Researcher: The surface this antibody Fv covers is mostly helical, with loops at its edges and acidic side chains among hydrophobic ones. It belongs to a RidA family protein from Kitasatospora.

Target: MTDISRISPAELHSTAGYAHITVVEAGRTAQLAGQCPLDRDEALVGEGDLFAQIDQVVANSLVALAAAGVGPDRVVRSVIYVVSDRSEVLGAAWAHLQAGPLAPAFATASTLLGVAALGYRGQLVEIDLTAALP

Starting binder: VH: QVQLQQWGAGLLKPSETLSLTCAVYGGSLSNSLISWIRQPPGKGLEWIGEIDKDGRTSYNPSLKSRVTMSVDTSKNQFSLKVSSVTAADTAVYFCARAKSLQMAFDVWGKGTTVTVSS VL: QSVLTQPPSASGTPGQRVSISCSGSSSNFRHALVWWYQQLPGTAPKLLIFFNSRRPSGVPDRFSGSKSGTSASLAISGLRSEDEADYYCAAFDVNLIAHVFGTGTKVTVL

Folding the sequences together gives this model.
């Protein structure tokens, strides 16, 4: 029996790759801080370049997951924040995440939001993950 | 199942305004973006622009000064206008739908041939 | 006007594998995803591949896509006479909020 179940009831709309529900058996979880497109010296990577910023957030997220002892397949909840009011830009961000190495994190219960601003100057994207530990 | 039906005037004189309409059937507009794409005879596809259900647009920069798109949400109808046409605007014009998040033109109209005479 | 370049034609005999390249000259293409469309003669285009390599329902698995850096590729294995069509790659420019189509490739089955 797997300790993580992903459920998409037929009564709900078809998704763009995420699950409507993720059920996790009781156990330890890793609660990641929102990952930002900063390098270890707090410098913004990819100013004015959404996809370069996404690549840095993905790299930082993989580092954080590995420090917790898990990979992206153990992610059970994800929230993606993108600085934009255009659905096309949100769609491009989602597509980029789906095509990259963090993709298993977005097969789970996921929320994609456009926001007016994020916490660091010039920041265009932030990703918040929760993972189930074995 | 979403279907697109399109219509509009097919024969124009230079300097006139091209006007086409695309109607969406069998689905909600709430998650759809409608694009217009044209294909001159024997040539490739050119994206003209897109519009969402709230009337927000984005246009091909090379055409932006001459293109206007609009939506009538009460009728599920999307309109394209291209002003000041020339022979270079002669093409088959398609409307096509993309869902949010997938960004793929997964449903296409059958096309409307527009000819600009001299 | 399009910055996505495809060979103008490709050909093969039934059963062969045909590959079509798609390359962009802009730096934005390196990170961009690619879509592929098939256009049979006299018809509207049809979605064939999305997100570089995914097939929508109903597209045979003999159609495959890939992308590496500034180059994308569509492959047709087990070529059939019904595959004779024009094929277009496409991408999305997130800074211009604009779709771009490739120049198109006519596939001929000999």
């Amino acid at each position: 029996m797997t300790d993580i179940s992903r459920i998409s009831p037929a009564e709900l709309h078809s998704t763009a790759g995420y699950a409507h529900i993720t059920v996790v058996e009781a156990g330890r979880t890793a609660q990641l801080a929102g990952q930002c497109p900063l390098d270890r010296d707090e410098a913004l990577v990819g100013e004015g370049d959404l996809f370069a910023q996404i690549d840095q957030v993905v790299a930082n997220s993989l580092v954080a997951l590995a420090a917790a002892g898990v990979g992206p397949d153990r992610v059970v909840r994800s929230v993606i924040y993108v600085v934009s009011d255009r659905s096309e830009v949100l769609g491009a961000a989602w597509a980029h995440l789906q095509a990259g190495p963090l993709a298993p994190a977005f097969a789970t219960a996921s929320t994609l939001l456009g926001v007016a601003a994020l916490g660091y100057r010039g920041q265009l994207v932030e990703i918040d993950l929760t993972a189930a530990l074995p | 199942q979403v279907q697109l039906q399109q219509w509009g005037a097919g024969l124009l004189k230079p300097s006139e305004t091209l006007s086409l309409t695309c109607a969406v059937y069998g689905g909600s507009l709430s998650n759809s973006l409608i694009s217009w794409i044209r294909q001159p005879p024997g040539k490739g596809l050119e994206w003209i622009g897109e519009i969402d259900k709230d009337g927000r647009t984005s246009y091909n920069p090379s055409l932006k000064s001459r293109v206007t798109m609009s939506v009538d949400t009460s009728k599920n109808q999307f309109s394209l206008k291209v002003s000041s046409v020339t022979a270079a605007d002669t093409a088959v014009y398609f409307c096509a739908r993309a869902k949010s998040l997938q960004m793929a033109f997964d449903v296409w109209g059958k096309g409307t041939t527009v000819t600009v005479s001299s | 006007q399009s910055v996505l370049t495809q060979p103008p034609s490709a050909s093969g005999t039934p059963g062969q594998r045909v590959s079509i390249s798609c390359s962009g000259s802009s730096s934005n293409f390196r990170h961009a995803l690619v879509w592929w469309y098939q256009q049979l003669p006299g018809t509207a285009p049809k979605l064939l591949i999305f997100f570089n390599s995914r097939r929508p329902s109903g597209v045979p698995d003999r159609f495959s896509g890939s992308k590496s850096g500034t180059s994308a590729s569509l492959a047709i294995s087990g070529l059939r006479s019904e595959d004779e069509a024009d094929y277009y790659c496409a991408a999305f420019d997130v800074n211009l909020i604009a779709h771009v189509f490739g120049t198109g490739t006519k596939v001929t089955v000999l």

Modeller: Every structure and binding effect here is computed, not measured. Numbering is sequential along each chain, and residues without a chain label are the target's. Each mutant is compared with the reference, the best design so far.

Researcher: Weaker or stronger: the binder with heavy-chain L33F?

Modeller: Stronger, as predicted here, so it becomes the reference. This CDR-H1 leucine only grazes S87 and E88; the larger phenylalanine rests against E88, probably filling spare room.

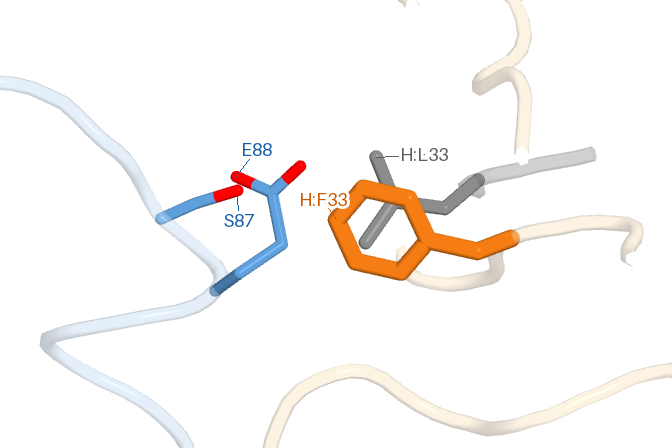
Heavy-chain L33F, with the old side chain gray, the new one orange, and target S87 and E88 blue. Throughout, dashed lines are the polar contacts of just the one model drawn; some don't hold up in repeat predictions, and the text doesn't count them.

Researcher: Is binding diminished with heavy-chain E50R and light-chain N28D?

Modeller: Yes, predicted binding is diminished. In CDR-H2, arginine replaces a like-charge pairing with E88 by a salt bridge, but sits near positive R86. In CDR-L1, aspartate brings negative charge beside D49, and heavy-chain F33 loses its packing on E88. Repulsion may outweigh the bridge, though neither swap is isolated.

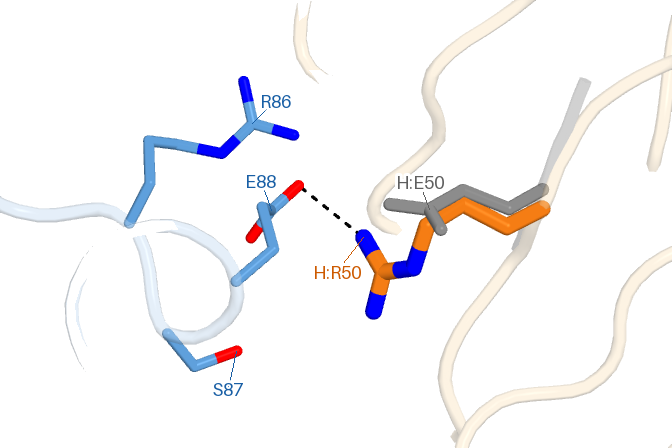
Heavy-chain E50R beside target R86, S87 and E88.

Researcher: Does light-chain N28K enhance binding?

Modeller: No, modelled binding is essentially unaltered, and the reference stays. Lysine could complement D49, but like asparagine it only brushes it.

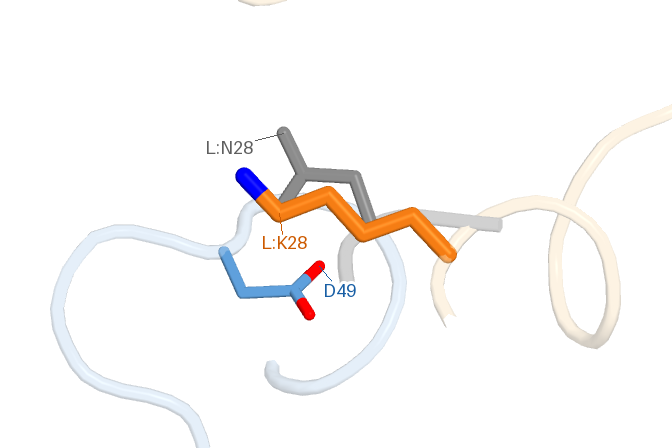
Light-chain N28K beside target D49.

Researcher: Should I expect light-chain F51T and V94Y to boost binding?

Modeller: No, expect little change; neither is kept. In CDR-L2, threonine gives up the ring's packing on A95, Q98 and A99. In CDR-L3, where valine meets L50 and V89, tyrosine lies against D49, L50 and F51 and hydrogen-bonds to D49 and the G48 and L50 backbones. Gain and loss may cancel.

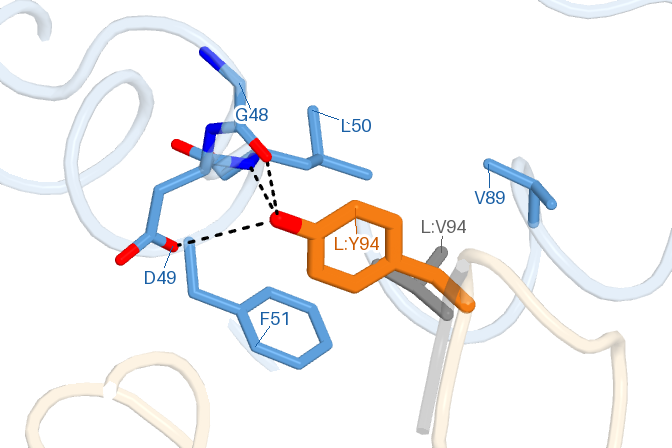
Light-chain V94Y with target G48, D49, L50, F51 and V89.

Researcher: Is the mutant with heavy-chain L101I and light-chain N28G a poorer binder than the reference?

Modeller: Yes, it is predicted to be poorer. Isoleucine in CDR-H3 retains leucine's contacts with A16 and W94, while glycine loses only a faint touch on D49. Nearby, light-chain L33 loses packing on A99, and light-chain F51 on Q98. The contacts don't reveal which swap is responsible.

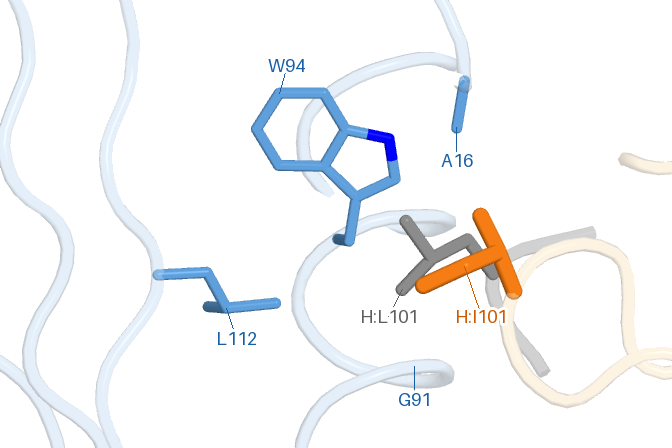
Heavy-chain L101I with target A16, G91, W94 and L112.

Researcher: Weaker or stronger with light-chain V94P?

Modeller: Stronger in the predictions, making a new reference. Proline keeps L50 and exchanges V89 for F51. Light-chain N95 gains a hydrogen bond to the G48 backbone, while heavy-chain F33 and M103 pick up S87 and A92, respectively. Proline's restricted backbone may hold CDR-L3 in a suitable shape.

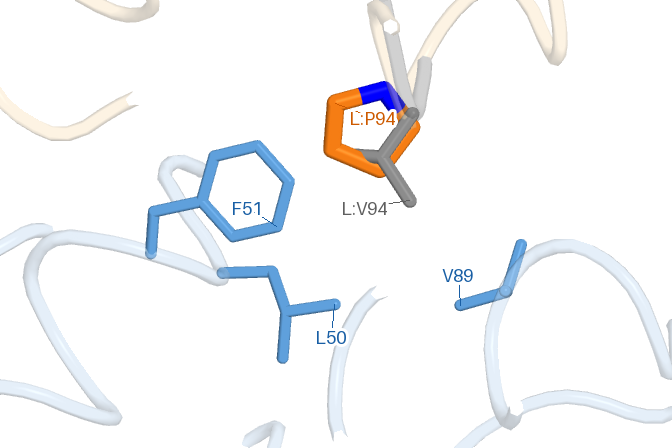
Light-chain V94P with target L50, F51 and V89.

Researcher: Is binding diminished with light-chain F92N and P94L?

Modeller: Yes, predicted binding is greatly diminished. In the reference, this CDR-L3 phenylalanine lies against E88 and A92, and the proline against L50 and F51. The mutant cannot be placed reliably on the target, so its contacts are unknown.

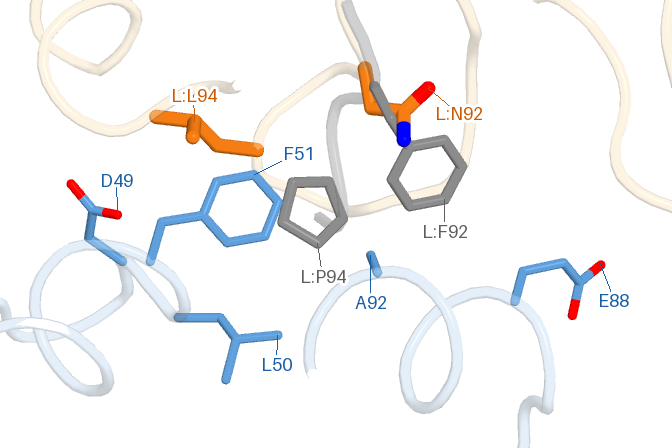
Light-chain F92N and P94L laid onto the reference's pose, with target D49, L50, F51, E88 and A92.

Researcher: Does light-chain F92L alone enhance binding?

Modeller: No, it sharply reduces computed binding, again leaving the binder's placement uncertain. Leucine is hydrophobic too, so the patch at E88 and A92 seems to need the ring's size or flat shape.

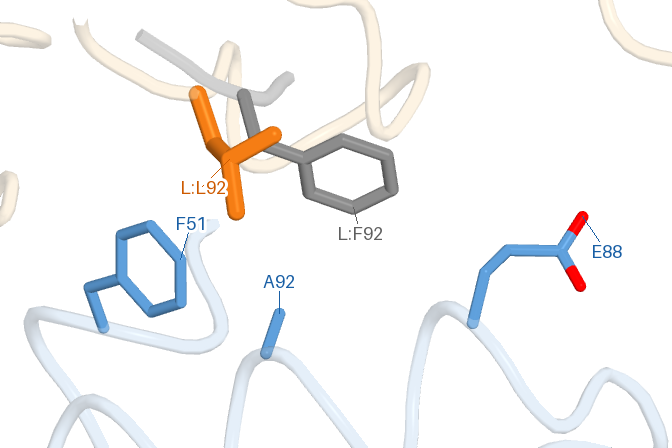
Light-chain F92L with target F51, E88 and A92.

Researcher: Should I expect a boost from light-chain F92S and N95Q?

Modeller: No, expect a steep decline. Serine removes the ring, and glutamine lengthens the CDR-L3 side chain that bonds to the G48 backbone. No dependable complex emerges. Losing the ring could suffice, given the leucine result, but glutamine's share is unknown.

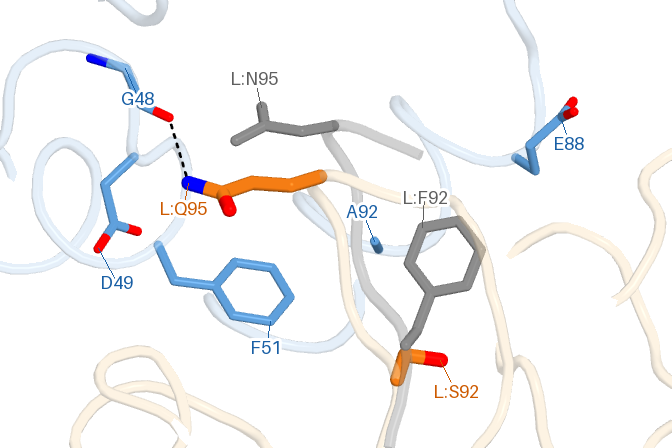
Light-chain F92S and N95Q with target G48, D49, F51, E88 and A92.

Researcher: Is the light-chain H31L mutant a poorer binder than the reference?

Modeller: Yes, poorer as modelled. Leucine preserves this CDR-L1 histidine's packing on F51 and A52, and its backbone bonds to H96, but its side chain cannot hydrogen-bond to D55. That missing polar partner may explain the decline, along with lost heavy-chain packing on S87 and A92.

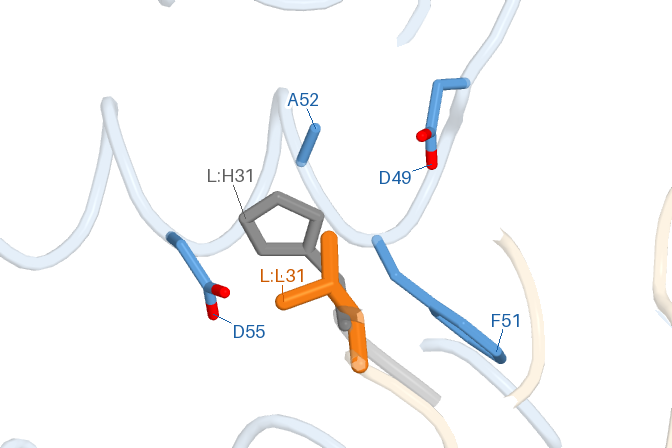
Light-chain H31L with target D49, F51, A52 and D55.

Researcher: Weaker or stronger: heavy-chain L101F with light-chain N28K?

Modeller: Predicted stronger, and both join the reference. Phenylalanine keeps A16 and W94 and also reaches G91 and L112. Lysine turns asparagine's glancing contacts into packing on D49 and a hydrogen bond to the G48 backbone. Its earlier neutral result points toward the ring filling a hydrophobic patch, but the reference has since changed, so either swap may contribute.

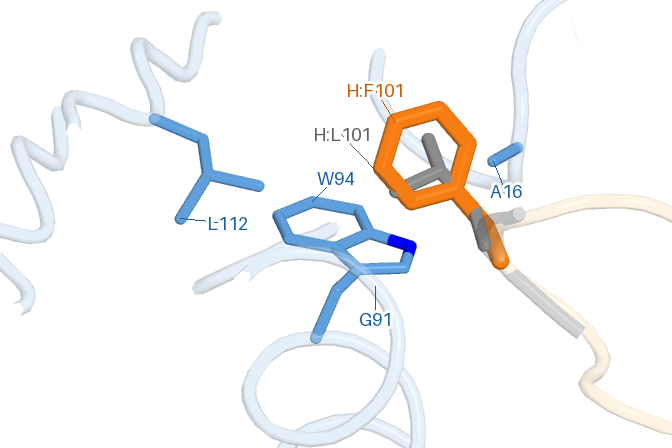
Heavy-chain L101F with target A16, G91, W94 and L112.

Researcher: Is binding diminished with light-chain H31I and R54N?

Modeller: Yes, severely, the predictions say. Isoleucine holds none of histidine's contacts with F51, A52 and D55, and asparagine in CDR-L2 loses arginine's bond to the Q98 backbone. Light-chain K28 also lets go of G48 and D49, suggesting that CDR-L1 comes away from the target.

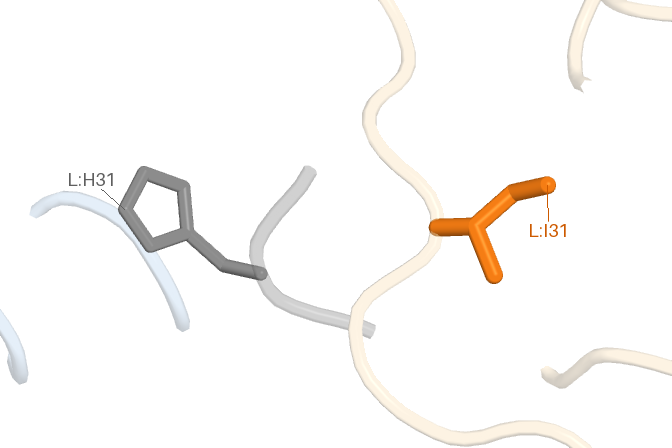
Light-chain H31I, with the reference binder laid onto the mutant's pose.

Researcher: Does heavy-chain S100G enhance binding?

Modeller: No, computed binding is about the same, so serine stays. This CDR-H3 residue only skims G91, and glycine skims G91 and A92, so there is apparently little to lose.

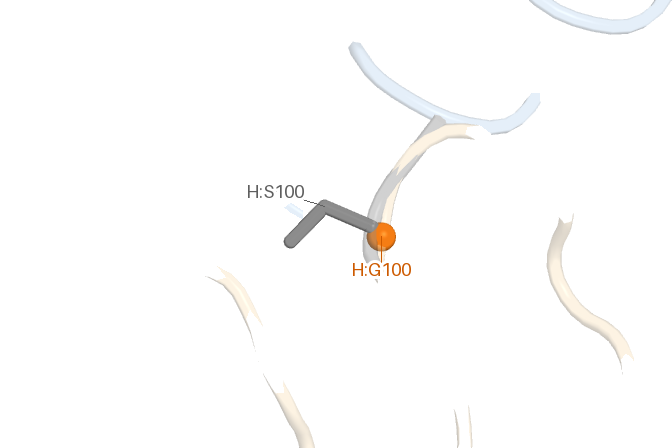
Close-up of heavy-chain S100G.

Researcher: Should I expect light-chain R54K to boost binding?

Modeller: No, expect no real change, and the reference stands. Lysine keeps the charge but drops the hydrogen bond to the Q98 backbone, suggesting that this bond matters little.

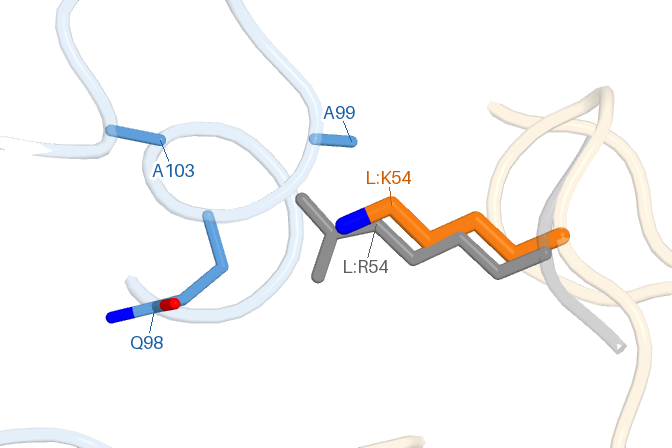
Light-chain R54K with target Q98, A99 and A103.

Researcher: Is the mutant with heavy-chain S100L and light-chain F51A a poorer binder than the reference?

Modeller: No, it is predicted to be better, and both swaps are kept. Leucine settles against S87 and G91, where serine made scant contact, and heavy-chain M103 gains packing on E88. Alanine largely surrenders the ring's contact with A95 and A99, and light-chain R54 loses its bond to Q98. The new packing plausibly outweighs these losses, though neither swap appears alone.

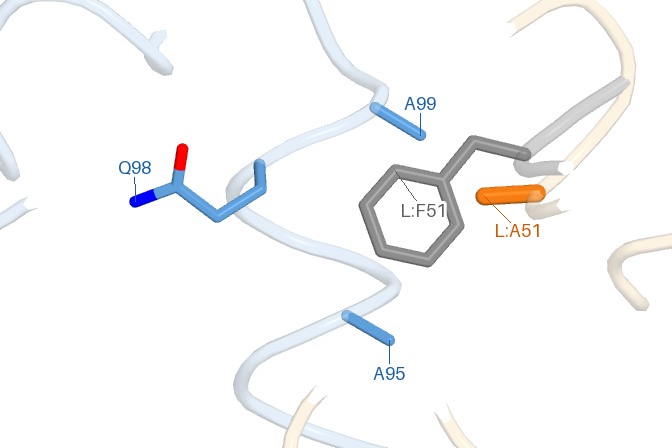
Light-chain F51A with target A95, Q98 and A99.

Researcher: Which design is best overall?

Modeller: That mutant, which is predicted to be far better than the start. It carries heavy-chain L33F, S100L and L101F, and light-chain N28K, F51A and V94P.

Its sequence: VH: QVQLQQWGAGLLKPSETLSLTCAVYGGSLSNSFISWIRQPPGKGLEWIGEIDKDGRTSYNPSLKSRVTMSVDTSKNQFSLKVSSVTAADTAVYFCARAKLFQMAFDVWGKGTTVTVSS VL: QSVLTQPPSASGTPGQRVSISCSGSSSKFRHALVWWYQQLPGTAPKLLIFANSRRPSGVPDRFSGSKSGTSASLAISGLRSEDEADYYCAAFDPNLIAHVFGTGTKVTVL

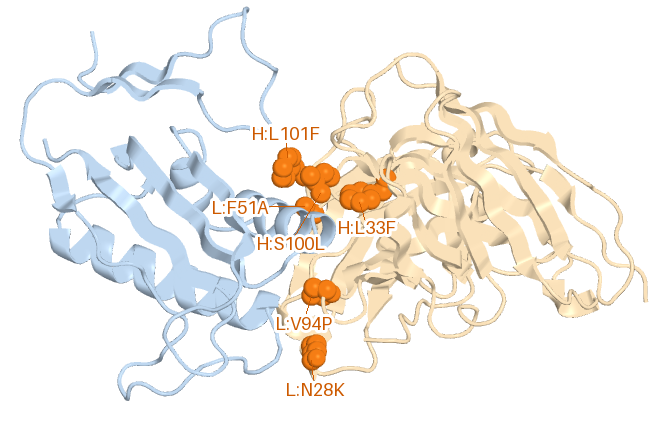
The final complex, with the target pale blue, the binder pale orange and side chains that differ from the start as orange spheres.

Researcher: What does this target want from a binder?

Modeller: The predictions favor substantial hydrophobic side chains along the helix bearing E88: phenylalanine at light-chain 92 against E88 and A92, and at heavy-chain 33 against S87 and E88. Paired swaps also support phenylalanine at heavy-chain 101, by W94 and L112, and leucine at heavy-chain 100, by G91.

Around target F51, they favor proline at light-chain 94 and histidine at light-chain 31, which both packs and bonds to D55. Light-chain K28 and N95 supply hydrogen bonds to the G48 backbone, while light-chain 51 and 54 appear more tolerant.

They argue against removing the ring at light-chain 92 or making light-chain 31 aliphatic and, less certainly, against adding like charges beside D49 or R86.